The binder covers a mixed surface on the bacterial toxin RelE: an aromatic patch where a helix meets a loop, and a neighbouring stretch of loops and strands rich in arginine. It is a nanobody, and it reaches this surface with its CDR loops and a few framework residues.

The RelE target sequence: MSRRIVFRPEAEDDVLEVRQWYESRRAGLGNEFGQAVDALMTRIGANPFLFQRVHLETRRAVLSDFPYAIYFRPTDDEIVVLAVHGRQDPSRWRTRA

The starting nanobody sequence: QVQLVESGGGLVQAGGSLRLSCAASGSIFSDYHYGWYRQAPGKQRELVAVITTAGRTRYADSVEGRSTISSDNAKNTVYLQLSSLKPEDTAVYYCNALLVNATDDDEDYDYWGQGTQVTVSS

Every structure and binding effect described here is inferred by computation, and none has been observed experimentally. Residues are numbered sequentially along each chain, without an antibody numbering scheme. RelE residues are marked as the target's, and all others belong to the binder.

Each candidate is made from, and compared with, the parent sequence, meaning the best design so far. Its substitutions carry forward only if it becomes the new parent.

## Candidate 1: positions 96 and 98

With N96->R and L98->R in CDR3, predicted affinity decreases sharply. In the parent, N96 hydrogen-bonds to target R87, and L98 rests against target V62 and R87. The candidate cannot be placed reliably on RelE. Repulsion is a plausible cause, since both substitutions bring positive charge toward a target arginine.

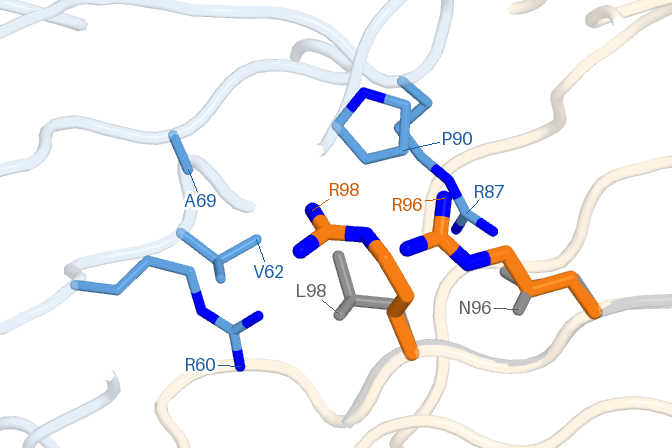
N96->R and L98->R, overlaid on the parent's pose near target R60, V62 and R87, with old side chains gray, new ones orange and target residues blue. Each close-up shows one of several predicted models, with close polar atoms joined by dashes; the description keeps to bonds found in a majority of the models.

## Candidate 2: positions 106 and 109

The CDR3 pair D106->E and Y109->N has a negative predicted effect. Y109 lies against target Q52, V54 and R60, whereas the small asparagine only grazes target Q52. Position 106 shifts its backbone hydrogen bond from target Q52 to R53. E107 gains a bond to the target, but T103 and D104 lose theirs. Lost aromatic packing and a shifted loop could both contribute.

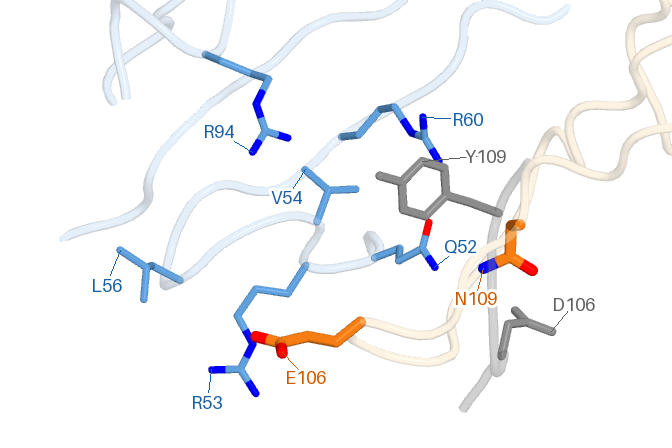
D106->E and Y109->N beside target Q52, R53, V54 and R60.

## Candidate 3: position 98

L98->D, in CDR3, increases predicted affinity. Aspartate gives up leucine's contact with target V62, stays against target R87, and forms salt bridges with target R60 and R87. A carboxylate appears to suit this positive pocket better than a hydrocarbon does. This candidate becomes the parent sequence.

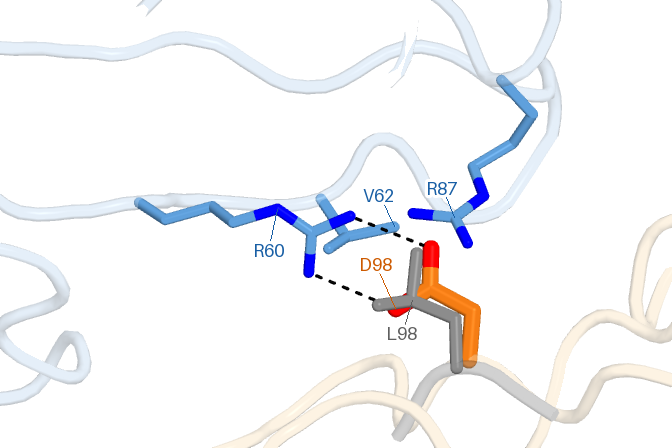
L98->D among target R60, V62 and R87.

## Candidate 4: positions 52 and 101

Predicted affinity decreases with T52->L in CDR2 and N101->D in CDR3. Leucine meets the same target residues as threonine: D65, F66 and P67. D101 turns a marginal contact with target R43 into a salt bridge, while V100 leaves target S64. The contacts do not clearly explain the decline, though leucine may be too bulky here.

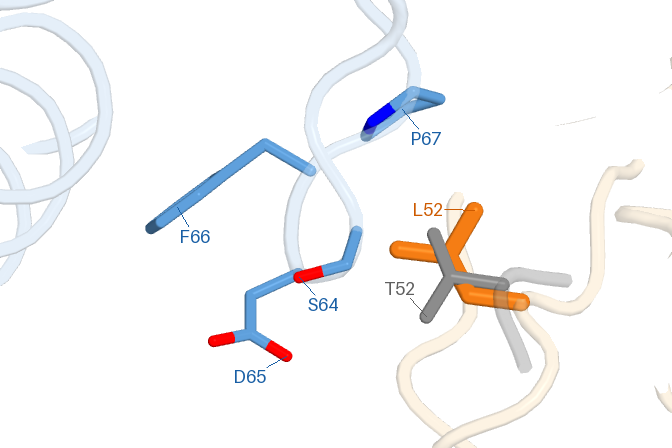
T52->L against target D65, F66 and P67.

## Candidate 5: positions 33 and 110

Combining H33->W in CDR1 with D110->Y in CDR3 gives a strongly negative predicted effect. H33 normally hydrogen-bonds to the backbone of target L63 and touches target S64, while D110 pairs with target R87. No dependable binding pose emerges. Crowding by tryptophan, loss of the charge pair, or both may be responsible.

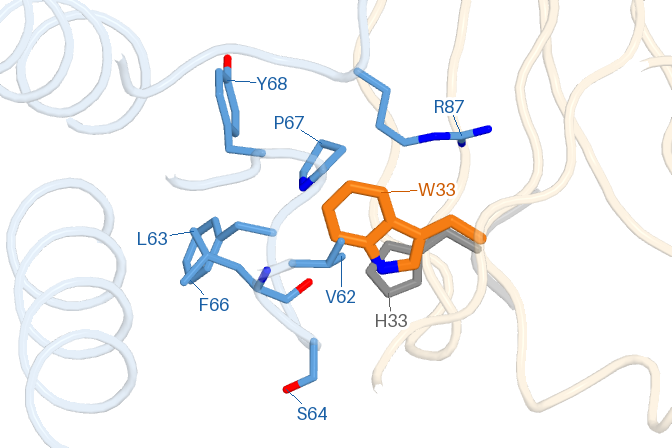
H33->W near target L63, S64 and P67.

## Candidate 6: positions 103 and 106

T103->Y and D106->S, both in CDR3, cause a large decrease in predicted affinity. Both original residues bond to target Q52 through their backbones. Y103 instead reaches target R43, L50 and F51, and S106 makes no lasting contact. D104 also loses its hold on target R53, suggesting that the new contacts come at the cost of the loop's fit.

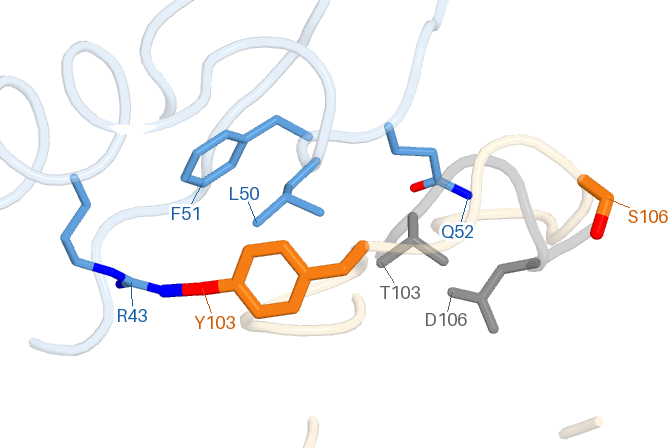
T103->Y and D106->S with target R43, L50, F51 and Q52.

## Candidate 7: position 50

For V50->W in CDR2, the predicted effect is strongly negative. Valine touches target P67, and tryptophan extends to target F66 and R87 as well. However, Y37 and N96 lose their hydrogen bonds to target R87, and V100 leaves target V62. The large ring probably displaces its neighbours, so broader contact at one position can cost more elsewhere.

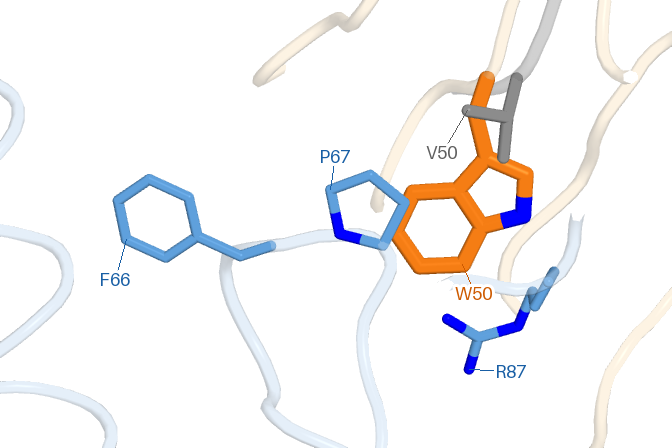
V50->W beside target F66, P67 and R87.

## Candidate 8: position 104

Predicted affinity decreases steeply with D104->E in CDR3. Glutamate keeps the salt bridges to target R53 and R59, but loses aspartate's packing against target R53 and its bond to that residue's backbone. A102 and T103 also release target Q52. Since the charge is unchanged, the extra methylene seems to push the loop out of register.

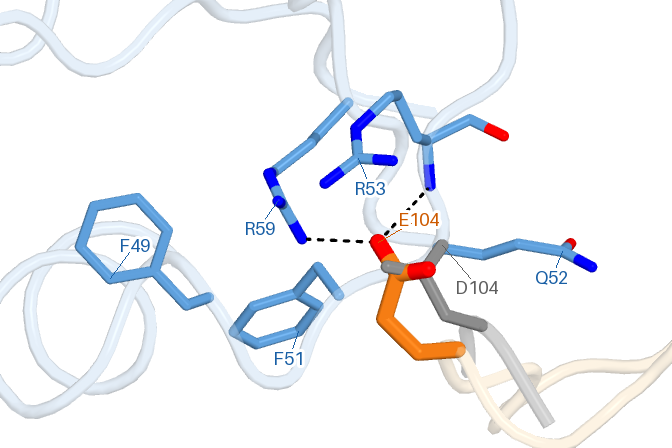
D104->E near target Q52, R53 and R59.

## Candidate 9: positions 96 and 100

Together, the CDR3 substitutions N96->Y and V100->I have a negative predicted effect. Tyrosine leans on target R87 without the hydrogen bond that asparagine makes. Isoleucine touches target V62 and S64, just as valine does. The missing bond is a reasonable suspect, but neither substitution is tested alone.

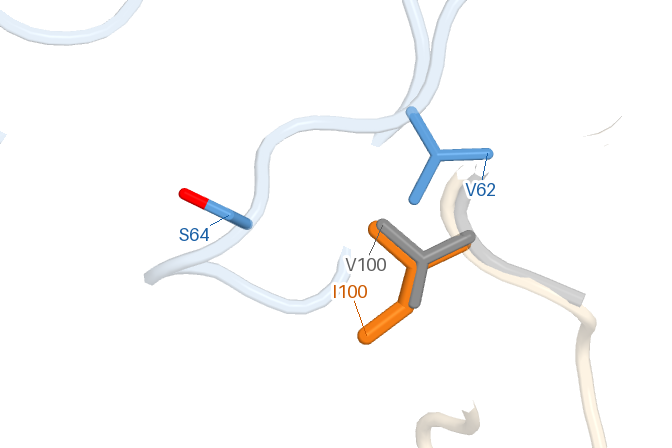
V100->I against target V62 and S64.

## Candidate 10: positions 58 and 110

R58->Y in CDR2, paired with D110->E in CDR3, decreases predicted affinity substantially. Tyrosine keeps arginine's contact with target W21 and adds target P67, but drops the hydrogen bond to target Y68. E110 still pairs with target R87. These modest differences do not account for so large a decline.

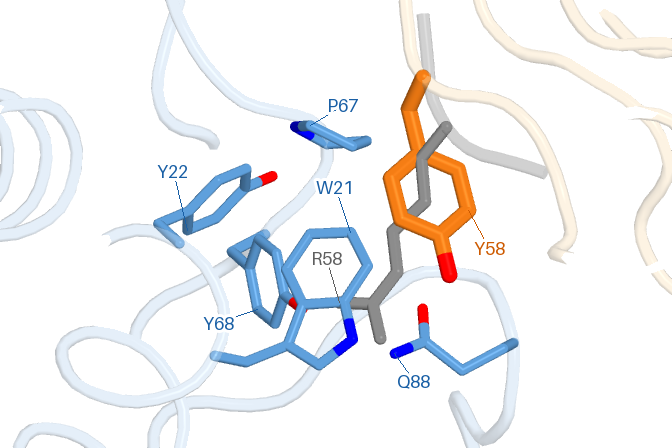
R58->Y near target W21, P67 and Y68.

## Candidate 11: position 52

On its own, T52->Q in CDR2 has a strongly negative predicted effect. Threonine nestles against target D65, F66 and P67, but with glutamine the complex has no trustworthy pose. Taken with the leucine in candidate 4, this suggests a site with little room for longer side chains.

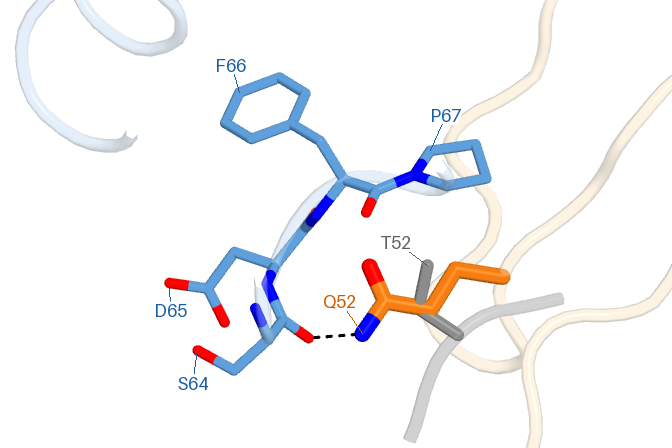
T52->Q with target D65, F66 and P67.

## Candidate 12: positions 50 and 104

When V50->L in CDR2 accompanies D104->E in CDR3, predicted affinity decreases. Leucine retains target P67 and adds target G86. E104 keeps target R59 but trades target R53 for a backbone bond to target L50, and A102 and T103 again release target Q52. The decline is milder than with D104->E alone, so leucine may partly compensate, perhaps through new contacts that nearby binder residues make with target W21 and Y22.

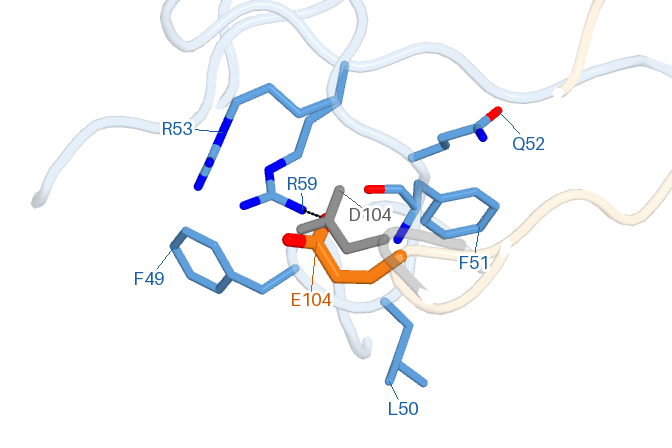
D104->E near target L50, Q52, R53 and R59.

## Candidate 13: positions 56 and 101

R56->I in CDR2 and N101->I in CDR3 leave predicted affinity essentially unchanged. R56 pairs with target E32 and bonds to the backbone of target D65, but sits near the like charge of target R26. Isoleucine removes both attraction and repulsion, and rests on target Y22, D65 and F66. I101 loses asparagine's faint contact with target R43. Gains and losses seem to cancel, and the parent stays.

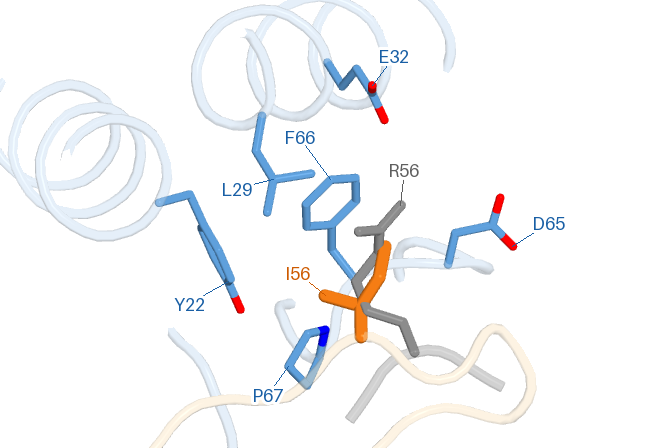
R56->I among target Y22, E32, D65 and F66.

## Candidate 14: positions 100 and 108

The predicted effect of V100->W with D108->S, both in CDR3, is negative. Tryptophan reaches only valine's existing partners, target V62 and S64, and position 108 remains at the fringe of target Q52. Meanwhile A102 and T103 lose their backbone bonds to target Q52, and Y37 its bond to target R87. The added bulk may distort the loop.

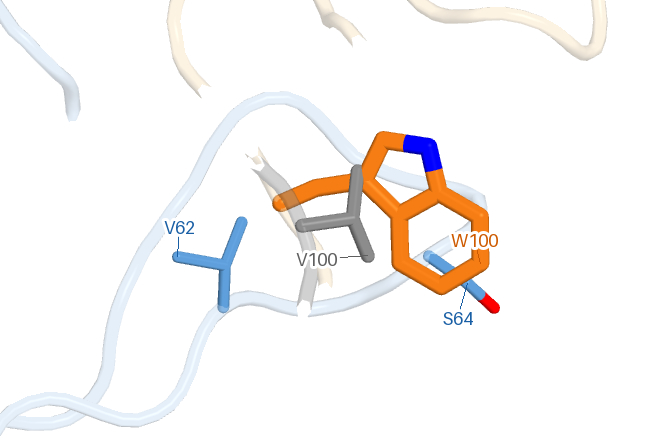
V100->W against target V62 and S64.

## Candidate 15: positions 56 and 108

A large decrease in predicted affinity follows R56->Q in CDR2 and D108->I in CDR3. Glutamine touches target Y22 and F66 but loses arginine's bonds to target E32 and D65. I108 drifts from target Q52, and Y37 and N96 no longer bond to target R87. Candidate 13 loses R56 with no net change, so the missing salt bridge alone is unlikely to explain this result.

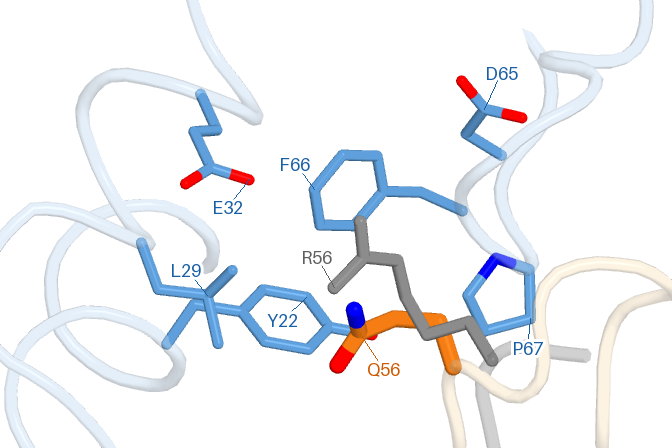
R56->Q among target Y22, E32, D65 and F66.

## Candidate 16: positions 53 and 58

The CDR2 pair T53->V and R58->D has a positive predicted effect. Valine settles against target S64, which threonine only brushes. D58 keeps target W21, adds target Y22 and P67, and hydrogen-bonds to target Y22 in place of Y68. Closer packing may outweigh the salt bridges lost from E64 to target R25 and from D104 to target R53. Both substitutions enter the parent sequence.

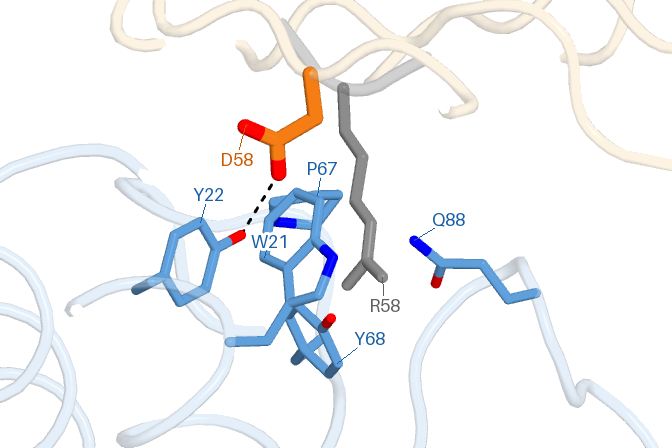
R58->D with target W21, Y22, P67 and Y68.

## Candidate 17: position 28

With I28->N in CDR1, the predicted effect is neutral. Neither side chain makes sustained contact with RelE, which probably explains the indifference, although Y37 loses its bond to the backbone of target R87. The parent is retained.

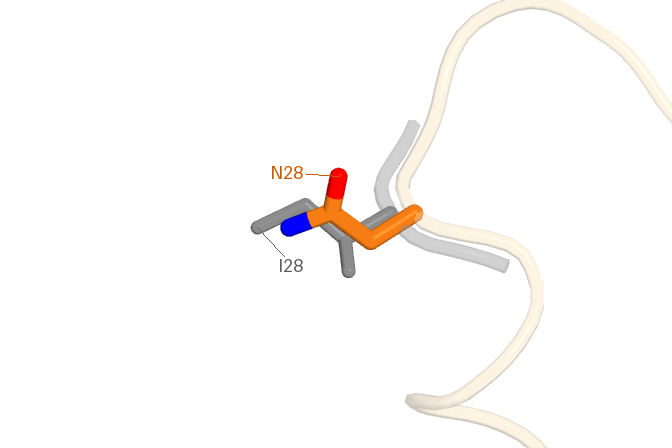
I28->N, with no target residue close enough to be drawn.

## Candidate 18: positions 54 and 97

Predicted affinity decreases markedly with A54->Y in CDR2 and A97->W in CDR3. Tyrosine adds target S64 to alanine's contact with target D65, while position 97 stays off the interface. Yet V53 leaves target S64, V100 leaves target V62, and D98 loses its salt bridge to target R87. Either ring could be disturbing the loops, tryptophan by acting within the nanobody itself.

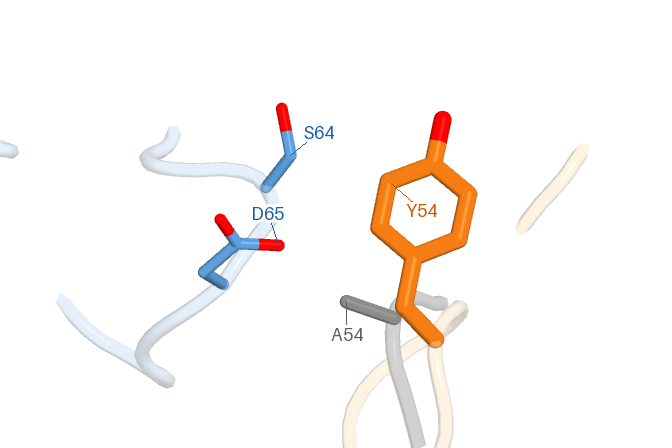
A54->Y beside target S64 and D65.

## Candidate 19: positions 54 and 58

A54->T and D58->L, both in CDR2, increase predicted affinity. Threonine keeps alanine's contact with target D65, adds a hydrogen bond to it, and touches target S64. Leucine gives up aspartate's bond to target Y22 and lies against target W21, P67 and Q88, a largely nonpolar setting that should suit it. R56 also gains a salt bridge to target D65. The credit cannot be divided, and both substitutions carry forward.

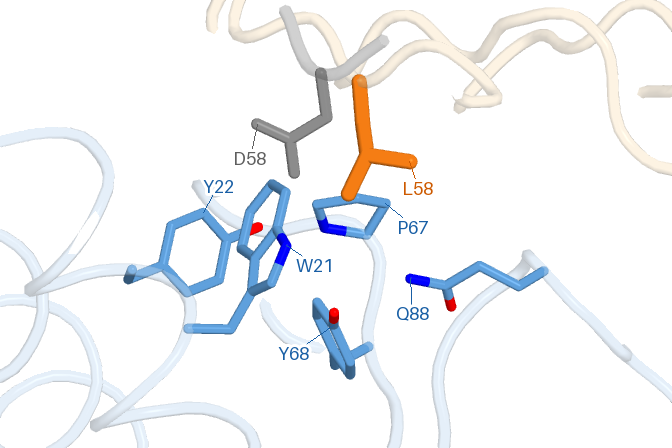
D58->L near target W21, Y22, P67 and Q88.

## The resulting design

Candidate 19 is the best design overall. It differs from the start by T53->V, A54->T, R58->L and L98->D, with a confidently modelled interface and a large increase in predicted affinity.

Its sequence: QVQLVESGGGLVQAGGSLRLSCAASGSIFSDYHYGWYRQAPGKQRELVAVITVTGRTLYADSVEGRSTISSDNAKNTVYLQLSSLKPEDTAVYYCNADLVNATDDDEDYDYWGQGTQVTVSS

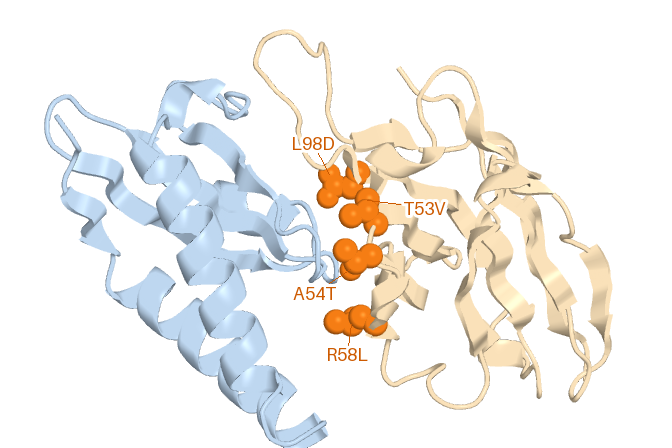
The whole final complex, with the target pale blue, the binder pale orange and side chains that differ from the start as orange spheres.

## What the predictions favor on RelE

Against the target's arginines, the predictions favor well-placed acids: D98 for target R60 and R87, D104 for target R53 and R59, and D110 for target R87. The clearest evidence is for aspartate, over leucine at 98 and over glutamate at 104. The best design also keeps the hydrogen bonds of H33, Y37 and N96, the aromatic packing of Y109, and the CDR3 backbone bonds to target Q52.

Along target S64 to P67, the predictions favor compact side chains: V50, T52, V53 and T54, with V100 nearby on target V62. L58 suits the patch around target W21 and P67, while position 56 appears able to use either arginine's charge pairs or isoleucine's packing. The support for positions 53, 54, 56 and 58 comes only from paired substitutions.

The predictions argue against arginines facing target R87, tryptophan at 50, longer side chains at 52 and 104, and substitutions that pull CDR3 away from target Q52. Every candidate that adds a large aromatic ring fares worse, even when that ring makes new contacts.